# Substitutions in a nanobody against ZapA

The target was cell division protein ZapA from *Hoylesella saccharolytica*: MAKDKRDKLKIRLTVYGKEFSVNTPREDEEYYRKAALLVTDLVNFYAERFNKHKEKDEIFLMTLIDVAFRFAKTAANTDAEPYKEVINMLSEEIEACLHETSDE

The starting nanobody (both chains numbered sequentially): EVQLVESGGGLVEAGGSLRLSCVASGLDFDFYSMAWFRQVPGQEREFVSHIDWSGTSTYYADSVKGRFTISRDNAKNAMYLQMNELKPDDTAVYYCAALIGIFGDIGDPRLYKFWGQGTQVTVSS

Predicted structure:
Amino acid sequence: MAKDKRDKLKIRLTVYGKEFSVNTPREDEEYYRKAALLVTDLVNFYAERFNKHKEKDEIFLMTLIDVAFRFAKTAANTDAEPYKEVINMLSEEIEACLHETSDE
Amino acid sequence: EVQLVESGGGLVEAGGSLRLSCVASGLDFDFYSMAWFRQVPGQEREFVSHIDWSGTSTYYADSVKGRFTISRDNAKNAMYLQMNELKPDDTAVYYCAALIGIFGDIGDPRLYKFWGQGTQVTVSS
Repeated sequence: MAKDKRDKLKIRLTVYGKEFSVNTPREDEEYYRKAALLVTDLVNFYAERFNKHKEKDEIFLMTLIDVAFRFAKTAANTDAEPYKEVINMLSEEIEACLHETSDE
Repeated sequence: EVQLVESGGGLVEAGGSLRLSCVASGLDFDFYSMAWFRQVPGQEREFVSHIDWSGTSTYYADSVKGRFTISRDNAKNAMYLQMNELKPDDTAVYYCAALIGIFGDIGDPRLYKFWGQGTQVTVSS
């Protein structure tokens, strides 16, 4: 049988006073809730520290840069290590194949 | 309620080692960069070390570099400071602190939102 749709949830996220509805598998709900908390905490932090010196859109951009930086750093660390191993293995296989076919 | 609780302080002879722990509750620990500061009575809090939320970027004050190692275990909501080759000048109350965000001077205690109560480290000669 196909997956039971009872395994999916409709959740409501509050992000800095704005509400969003998301349909998500149950196992992913945690990630949506953590994302909402992180963004809210970052906006609140930057607004508290910089509201006299920065406009609202600048505060949101600082939050976006922070989240994007976290993603970029995590992706580089996670993807780099196993990616390097796979690249090395494939490079060795390709070189072996090239030596065999280059005699043709 | 957010709480940061330090432990592991004590009395140790010069050249000795101690390991400080900081356990956090009431926050999403993997969102926060963490730091150790220390304070001698009558002086301002001094930056000791900082570790980012991912655990991959660490920073040290010049006076402790090479002797102290900061680390974290996000599964345990904990941060640690391994202190080796301790000197009498390392005597202070050590505080853990938590910071969310990437902008600002990480050595400035005013940036840190949450603080522990401190643990005393005393290094005798």

All structures and effects on binding described here were computed rather than measured.

## p.Phe31Leu

Built from the starting nanobody, the p.Phe31Leu variant was predicted to be the weaker binder. In CDR1, Phe31 lay against target Lys34, Leu37 and Leu38, with a backbone hydrogen bond to Arg70. The smaller leucine lost Leu37, which new contacts elsewhere apparently did not offset.

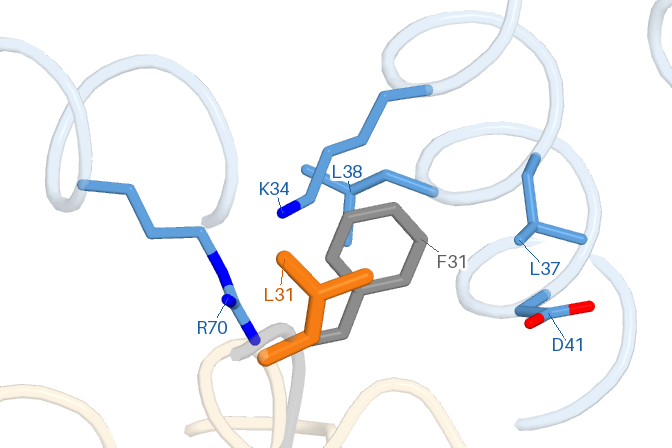
p.Phe31Leu near target Lys34, Leu37 and Leu38, with the old side chain gray, the new one orange and target residues blue. Throughout, dashed lines are the polar contacts of just the one model drawn; a bond that most other predictions lack is treated as absent in the text.

## p.Ile100Leu

For predicted binding, p.Ile100Leu was detrimental. Ile100 in CDR3 rested against target Asp41, Leu42 and Phe45. Leucine gained a backbone hydrogen bond to Arg70 but lost Phe45, and the nanobody shifted, giving up CDR1 contacts with Lys34 and Leu37. Side-chain shape seemed to matter even at equal size.

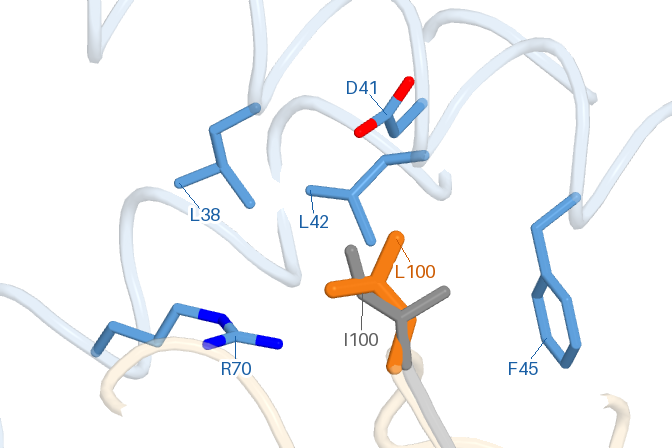
p.Ile100Leu among target Asp41, Leu42 and Phe45.

## p.Ser54Thr

In the p.Ser54Thr variant, the modelled interaction was preserved. This CDR2 position only grazed the target, at Lys73 before and Thr74 afterward, so an extra methyl group probably had little to engage. The parent sequence was kept.

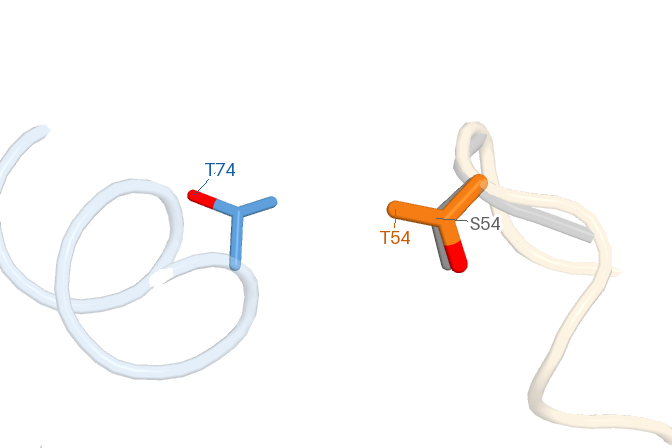
p.Ser54Thr near target Thr74, with the old binder laid onto the new pose.

## p.Ser54Asn/p.Ile100Val/p.Phe103Tyr

The p.Ser54Asn/p.Ile100Val/p.Phe103Tyr variant was expected to bind more weakly than the parent sequence. Asn54 remained peripheral, while Val100 lost target Asp41 and gained a backbone hydrogen bond to Arg70. In CDR3, Phe103 had contacted target Tyr46, Met62 and Ile65; the more polar tyrosine lost Ile65. No single substitution could be blamed.

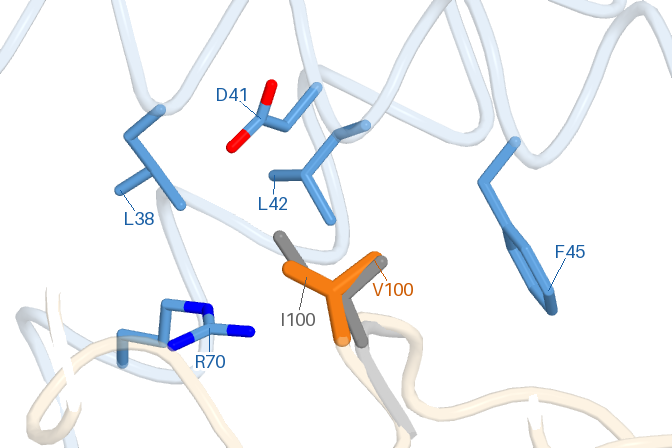
p.Ile100Val among target Asp41, Leu42 and Phe45.

## p.Lys113Arg

The p.Lys113Arg substitution was neutral for computed binding and was not retained. Lys113 in CDR3 had no stable target contact, whereas arginine formed a salt bridge with target Glu48. Exposed ion pairs compete with water, which may explain the lack of benefit.

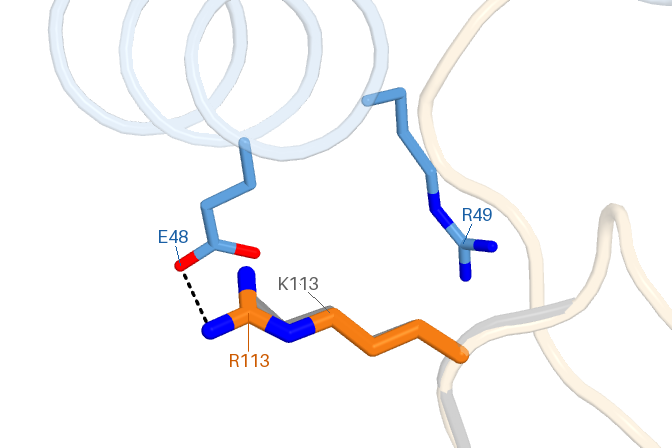
p.Lys113Arg near target Glu48 and Arg49, with the old binder laid onto the new pose.

## p.Phe31Gly/p.Gly101Arg/p.Phe103Tyr

In the p.Phe31Gly/p.Gly101Arg/p.Phe103Tyr variant, the predicted interaction was greatly weakened. The complex could not be modelled reliably, leaving the new contacts unknown. Removing the CDR1 ring, crowding CDR3 with arginine or adding a hydroxyl at position 103 could each have contributed.

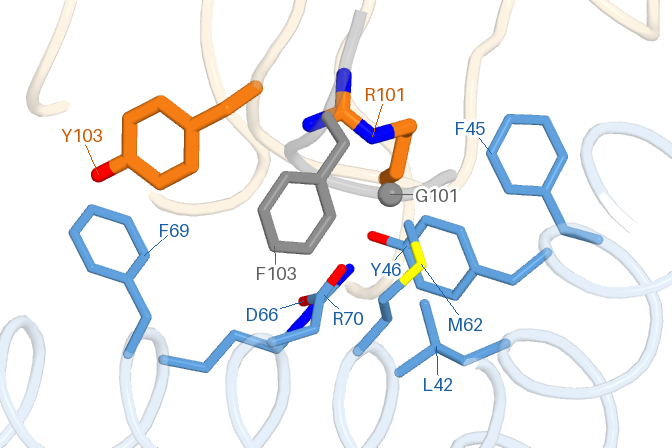
p.Gly101Arg and p.Phe103Tyr near target Phe45, Tyr46 and Asp66, with the variant laid onto the earlier design's pose.

## p.Ile100Thr

The p.Ile100Thr variant was a weaker predicted binder than the parent sequence. Like valine, threonine kept target Leu42 and Phe45, lost Asp41 and gained the backbone bond to Arg70. It shares isoleucine's branching but is smaller and polar, probably a poor match for this largely hydrophobic patch.

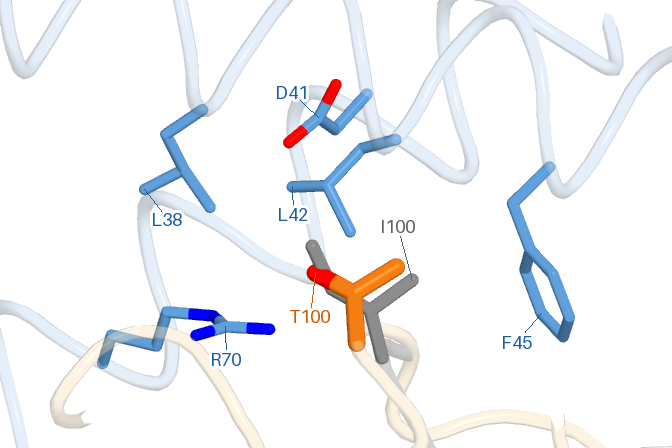
p.Ile100Thr among target Asp41, Leu42 and Phe45.

## p.Gly101Leu

For modelled binding, p.Gly101Leu was detrimental. Gly101 in CDR3 sat lightly against target Leu42, Phe45, Tyr46 and Asp66. Leucine engaged both aromatic rings, but binder Leu99 lost Phe45 and binder Phe31 lost Leu37. The added bulk seemed to displace other contacts.

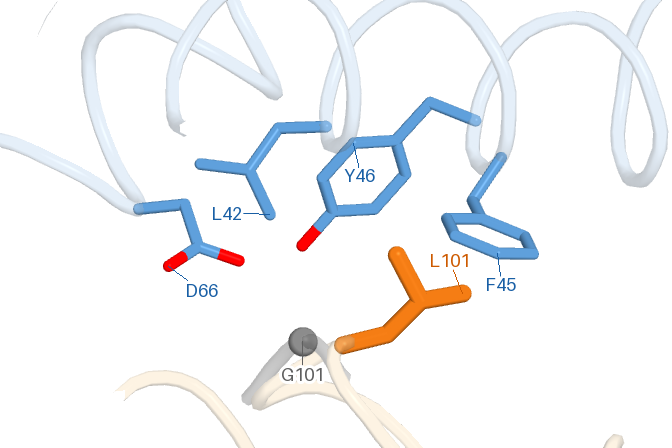
p.Gly101Leu near target Phe45 and Tyr46, with the old binder laid onto the new pose.

## p.Leu111Arg

In the p.Leu111Arg variant, predicted binding was maintained. The backbone of Leu111 in CDR3 had hydrogen-bonded to target Arg49, whereas arginine merely brushed Arg49 and Phe45. The contacts did not explain why losing that bond cost so little. The parent sequence stayed unchanged.

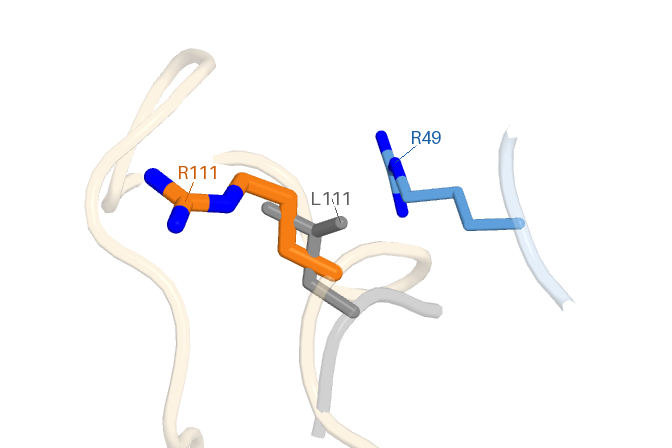
p.Leu111Arg beside target Arg49.

## p.Leu111Asp

The p.Leu111Asp variant was predicted to be the stronger binder and became the parent sequence. Aspartate replaced the backbone bond with a salt bridge to target Arg49 and lay against Arg49 and Phe45. Elsewhere, binder Thr56 gained a hydrogen bond to Lys73, and the backbone of binder Phe103 gained one to Tyr46. Complementary charge plausibly supplied what leucine and arginine could not.

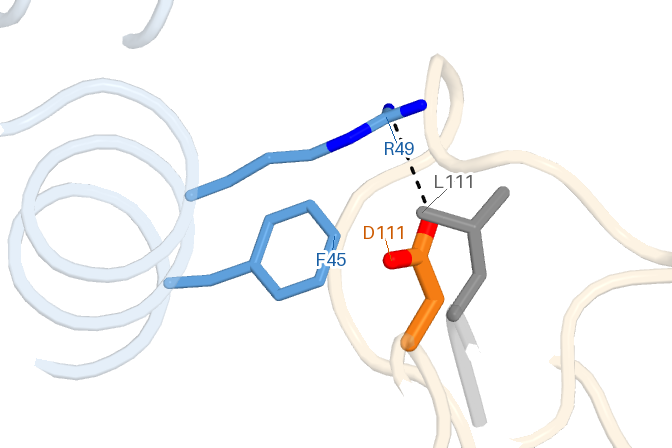
p.Leu111Asp beside target Phe45 and Arg49.

## p.Asp28Tyr

For computed binding, p.Asp28Tyr was beneficial, and it was carried forward. Asp28 in CDR1 had scarcely reached target Lys34, while tyrosine settled against Lys34 and Leu37. A broad ring can cover both leucine and the hydrocarbon stem of lysine, a likely source of the gain.

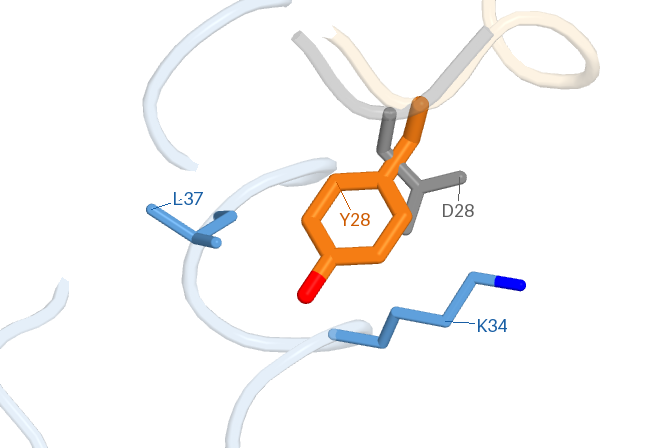
p.Asp28Tyr beside target Lys34 and Leu37.

## p.Phe31Leu

When p.Phe31Leu was introduced into the updated parent sequence, the modelled interaction was preserved. Leucine again lost target Leu37, but binder Tyr28 now offered another contact there, perhaps cushioning the loss. New hydrogen bonds from binder Tyr28 and Tyr32 to target Glu30 and Asp41, respectively, may also have helped. Phe31 was kept.

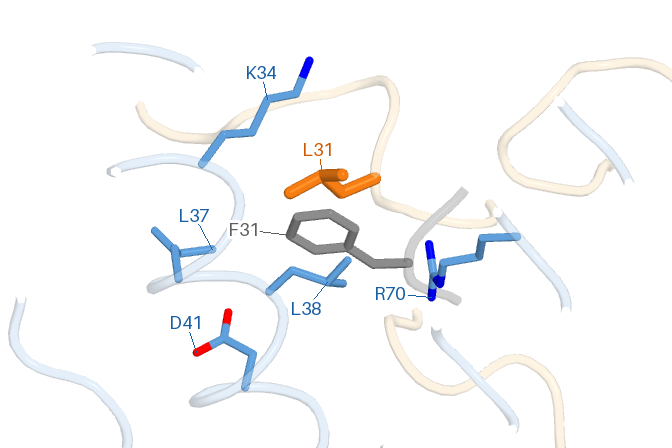
p.Phe31Leu near target Lys34, Leu37 and Leu38.

## p.Ile102Asp

The p.Ile102Asp variant was predicted to be neither stronger nor weaker and was set aside. Ile102 in CDR3 contacted target Asp66 and Phe69, with backbone hydrogen bonds to Tyr46 and Asp66. Aspartate kept these and added a salt bridge to Arg70, but placed its negative charge near Asp66. Attraction and repulsion may have cancelled.

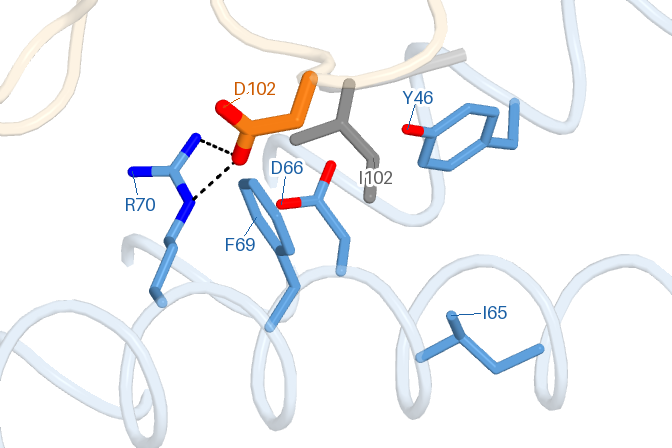
p.Ile102Asp among target Asp66, Phe69 and Arg70.

## p.Ile100Phe

For predicted binding, p.Ile100Phe was strongly detrimental. The ring kept isoleucine's partners and added target Leu38. However, binder Leu99 lost Phe45, and the hydrogen bonds from binder Thr56 to Lys73 and binder Phe103 to Tyr46 disappeared. An oversized side chain probably disturbed the wider interface.

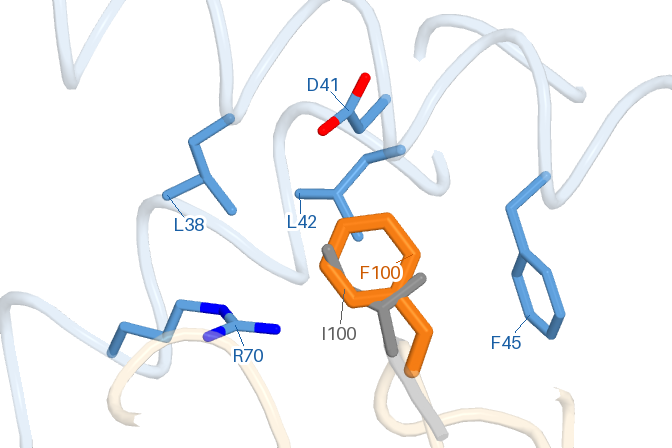
p.Ile100Phe among target Leu38, Asp41, Leu42 and Phe45.

## p.Ser54Gly/p.Thr56Trp/p.Ile102Val

In the p.Ser54Gly/p.Thr56Trp/p.Ile102Val variant, the computed interaction was strengthened, making it the new parent sequence. In CDR2, Gly54 made no lasting contact, while Trp56 traded threonine's hydrogen bond to target Lys73 for a surface spanning Lys73, Thr74 and Asn77. Val102 kept isoleucine's contacts and added Arg70. Binder Trp53, Ile100 and Phe103 also gained contacts. Broader packing was a plausible explanation, but no substitution could be credited alone.

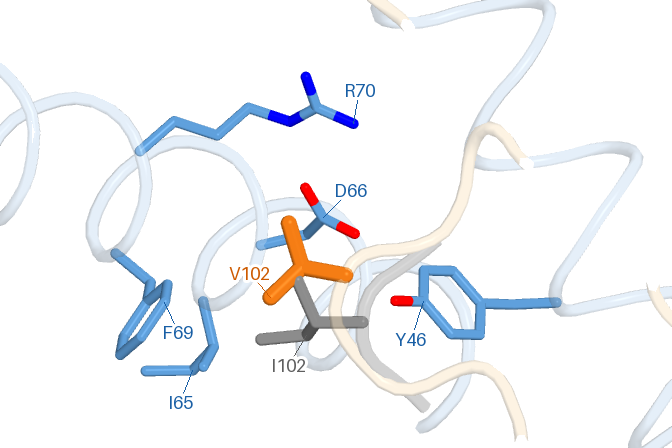
p.Ile102Val among target Asp66, Phe69 and Arg70.

## p.Trp53Tyr

The p.Trp53Tyr variant was expected to bind about as well as the parent sequence. Trp53 in CDR2 covered target Phe69, Arg70 and Lys73 and hydrogen-bonded to Thr74. Tyrosine lost Phe69 and Lys73 but kept the rest and added a hydrogen bond to the Arg70 backbone, possibly an even exchange. Trp53 stayed.

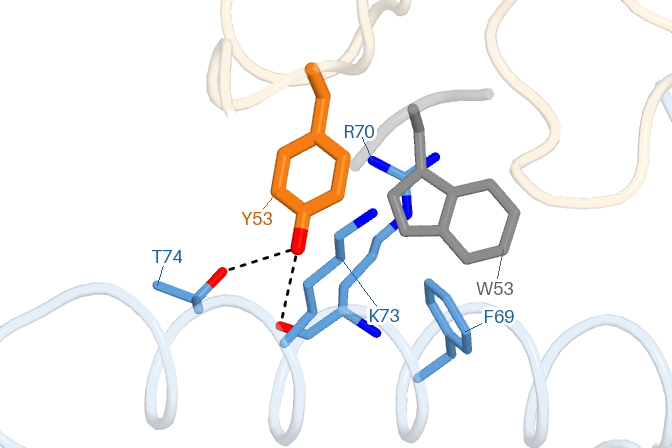
p.Trp53Tyr near target Phe69, Arg70, Lys73 and Thr74.

## p.Asp30Ser

The p.Asp30Ser substitution was neutral for modelled binding and was not adopted. Asp30 in CDR1 had initially formed a salt bridge with target Lys34, but by now only skimmed Lys34 and Arg70. Serine made no stable contact, so the charge appeared dispensable in this background.

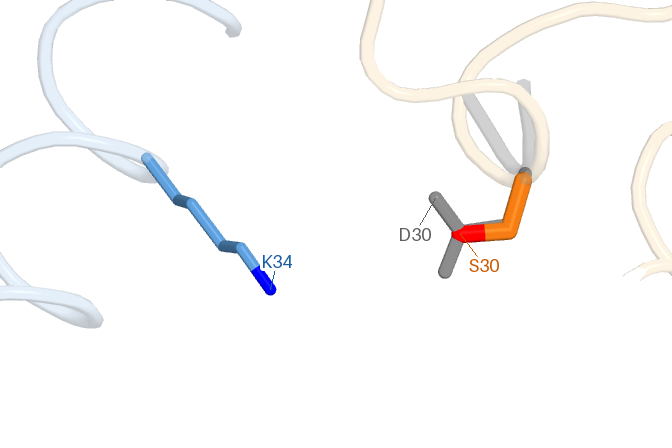
p.Asp30Ser near target Lys34.

## p.Asp105Lys

In the p.Asp105Lys variant, the predicted interaction was essentially unchanged. Asp105 in CDR3 only brushed target Arg49, and lysine brushed target Arg49 and Ser102. Such marginal contact probably explained why charge reversal was tolerated. The parent sequence was retained.

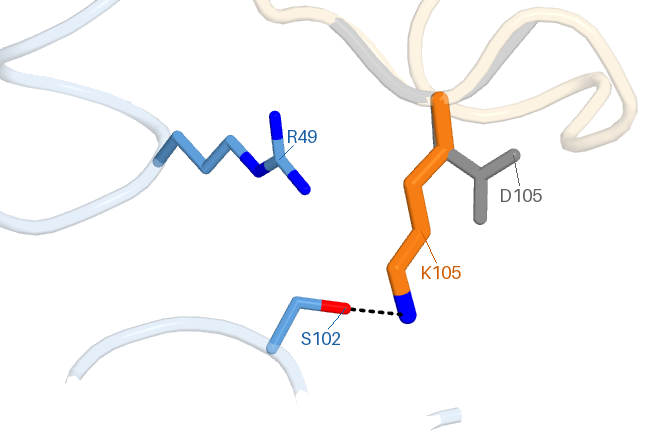
p.Asp105Lys near target Arg49 and Ser102, with the old binder laid onto the new pose.

## p.Tyr28Asp/p.Phe31Leu/p.Trp56Gly

The p.Tyr28Asp/p.Phe31Leu/p.Trp56Gly variant was the weaker predicted binder and was discarded. Neither Asp28 nor Leu31 reached target Leu37, and Gly56 gave up the contacts with target Lys73, Thr74 and Asn77. Losing aromatic surface in two loops probably outweighed a new hydrogen bond from binder Tyr32 to Asp41, although individual contributions were unresolved.

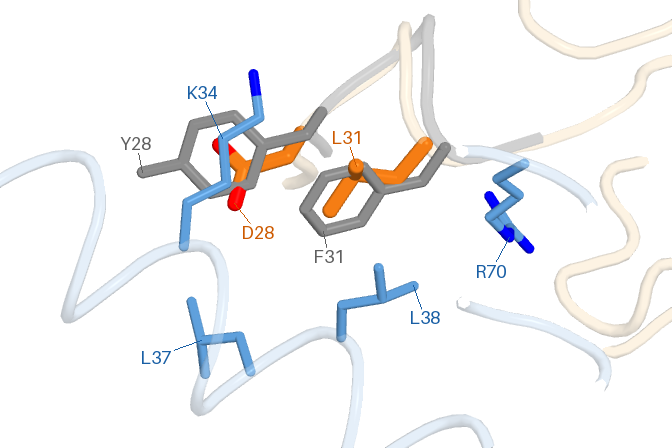
p.Tyr28Asp and p.Phe31Leu near target Lys34, Leu37 and Leu38.

## The final design and the target's preferences

The best design carried p.Asp28Tyr/p.Ser54Gly/p.Thr56Trp/p.Ile102Val/p.Leu111Asp. Its interface was modelled with confidence, and it was predicted to bind far better than the starting nanobody.

Final sequence: EVQLVESGGGLVEAGGSLRLSCVASGLYFDFYSMAWFRQVPGQEREFVSHIDWGGWSTYYADSVKGRFTISRDNAKNAMYLQMNELKPDDTAVYYCAALIGVFGDIGDPRDYKFWGQGTQVTVSS

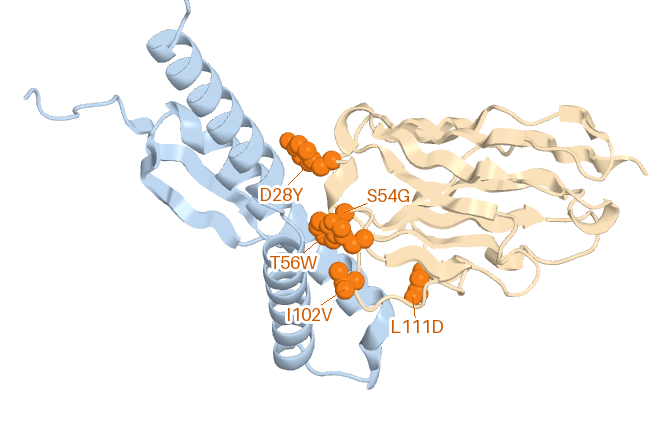
The final complex, with the target pale blue, the binder pale orange and side chains differing from the start as orange spheres.

The predictions favored a closely fitted CDR3 against the target's helices. Isoleucine at binder position 100, facing target Leu38, Asp41, Leu42 and Phe45, outperformed every replacement tried. Beside it, the best design kept Leu99 against Phe45, glycine at 101, a compact Val102 with backbone bonds to Tyr46 and Asp66, and Phe103 against Tyr46, Ile65 and Phe69. A negative charge at binder position 111 suited target Arg49.

Around this core, the predictions favored aromatic side chains: binder Tyr28 and Phe31 over target Lys34 and Leu37, tryptophan or tyrosine at 53 beside Arg70, and Trp56, tested only in combinations, across Lys73, Thr74 and Asn77. Binder Asp52 and Ser57 supplied polar partners for Lys73.

The changes to avoid were resizing or reshaping Ile100, adding bulk at 101 and removing the flanking aromatic rings together. The single substitutions tried at peripheral binder positions 30, 54, 105 and 113 brought no predicted gain.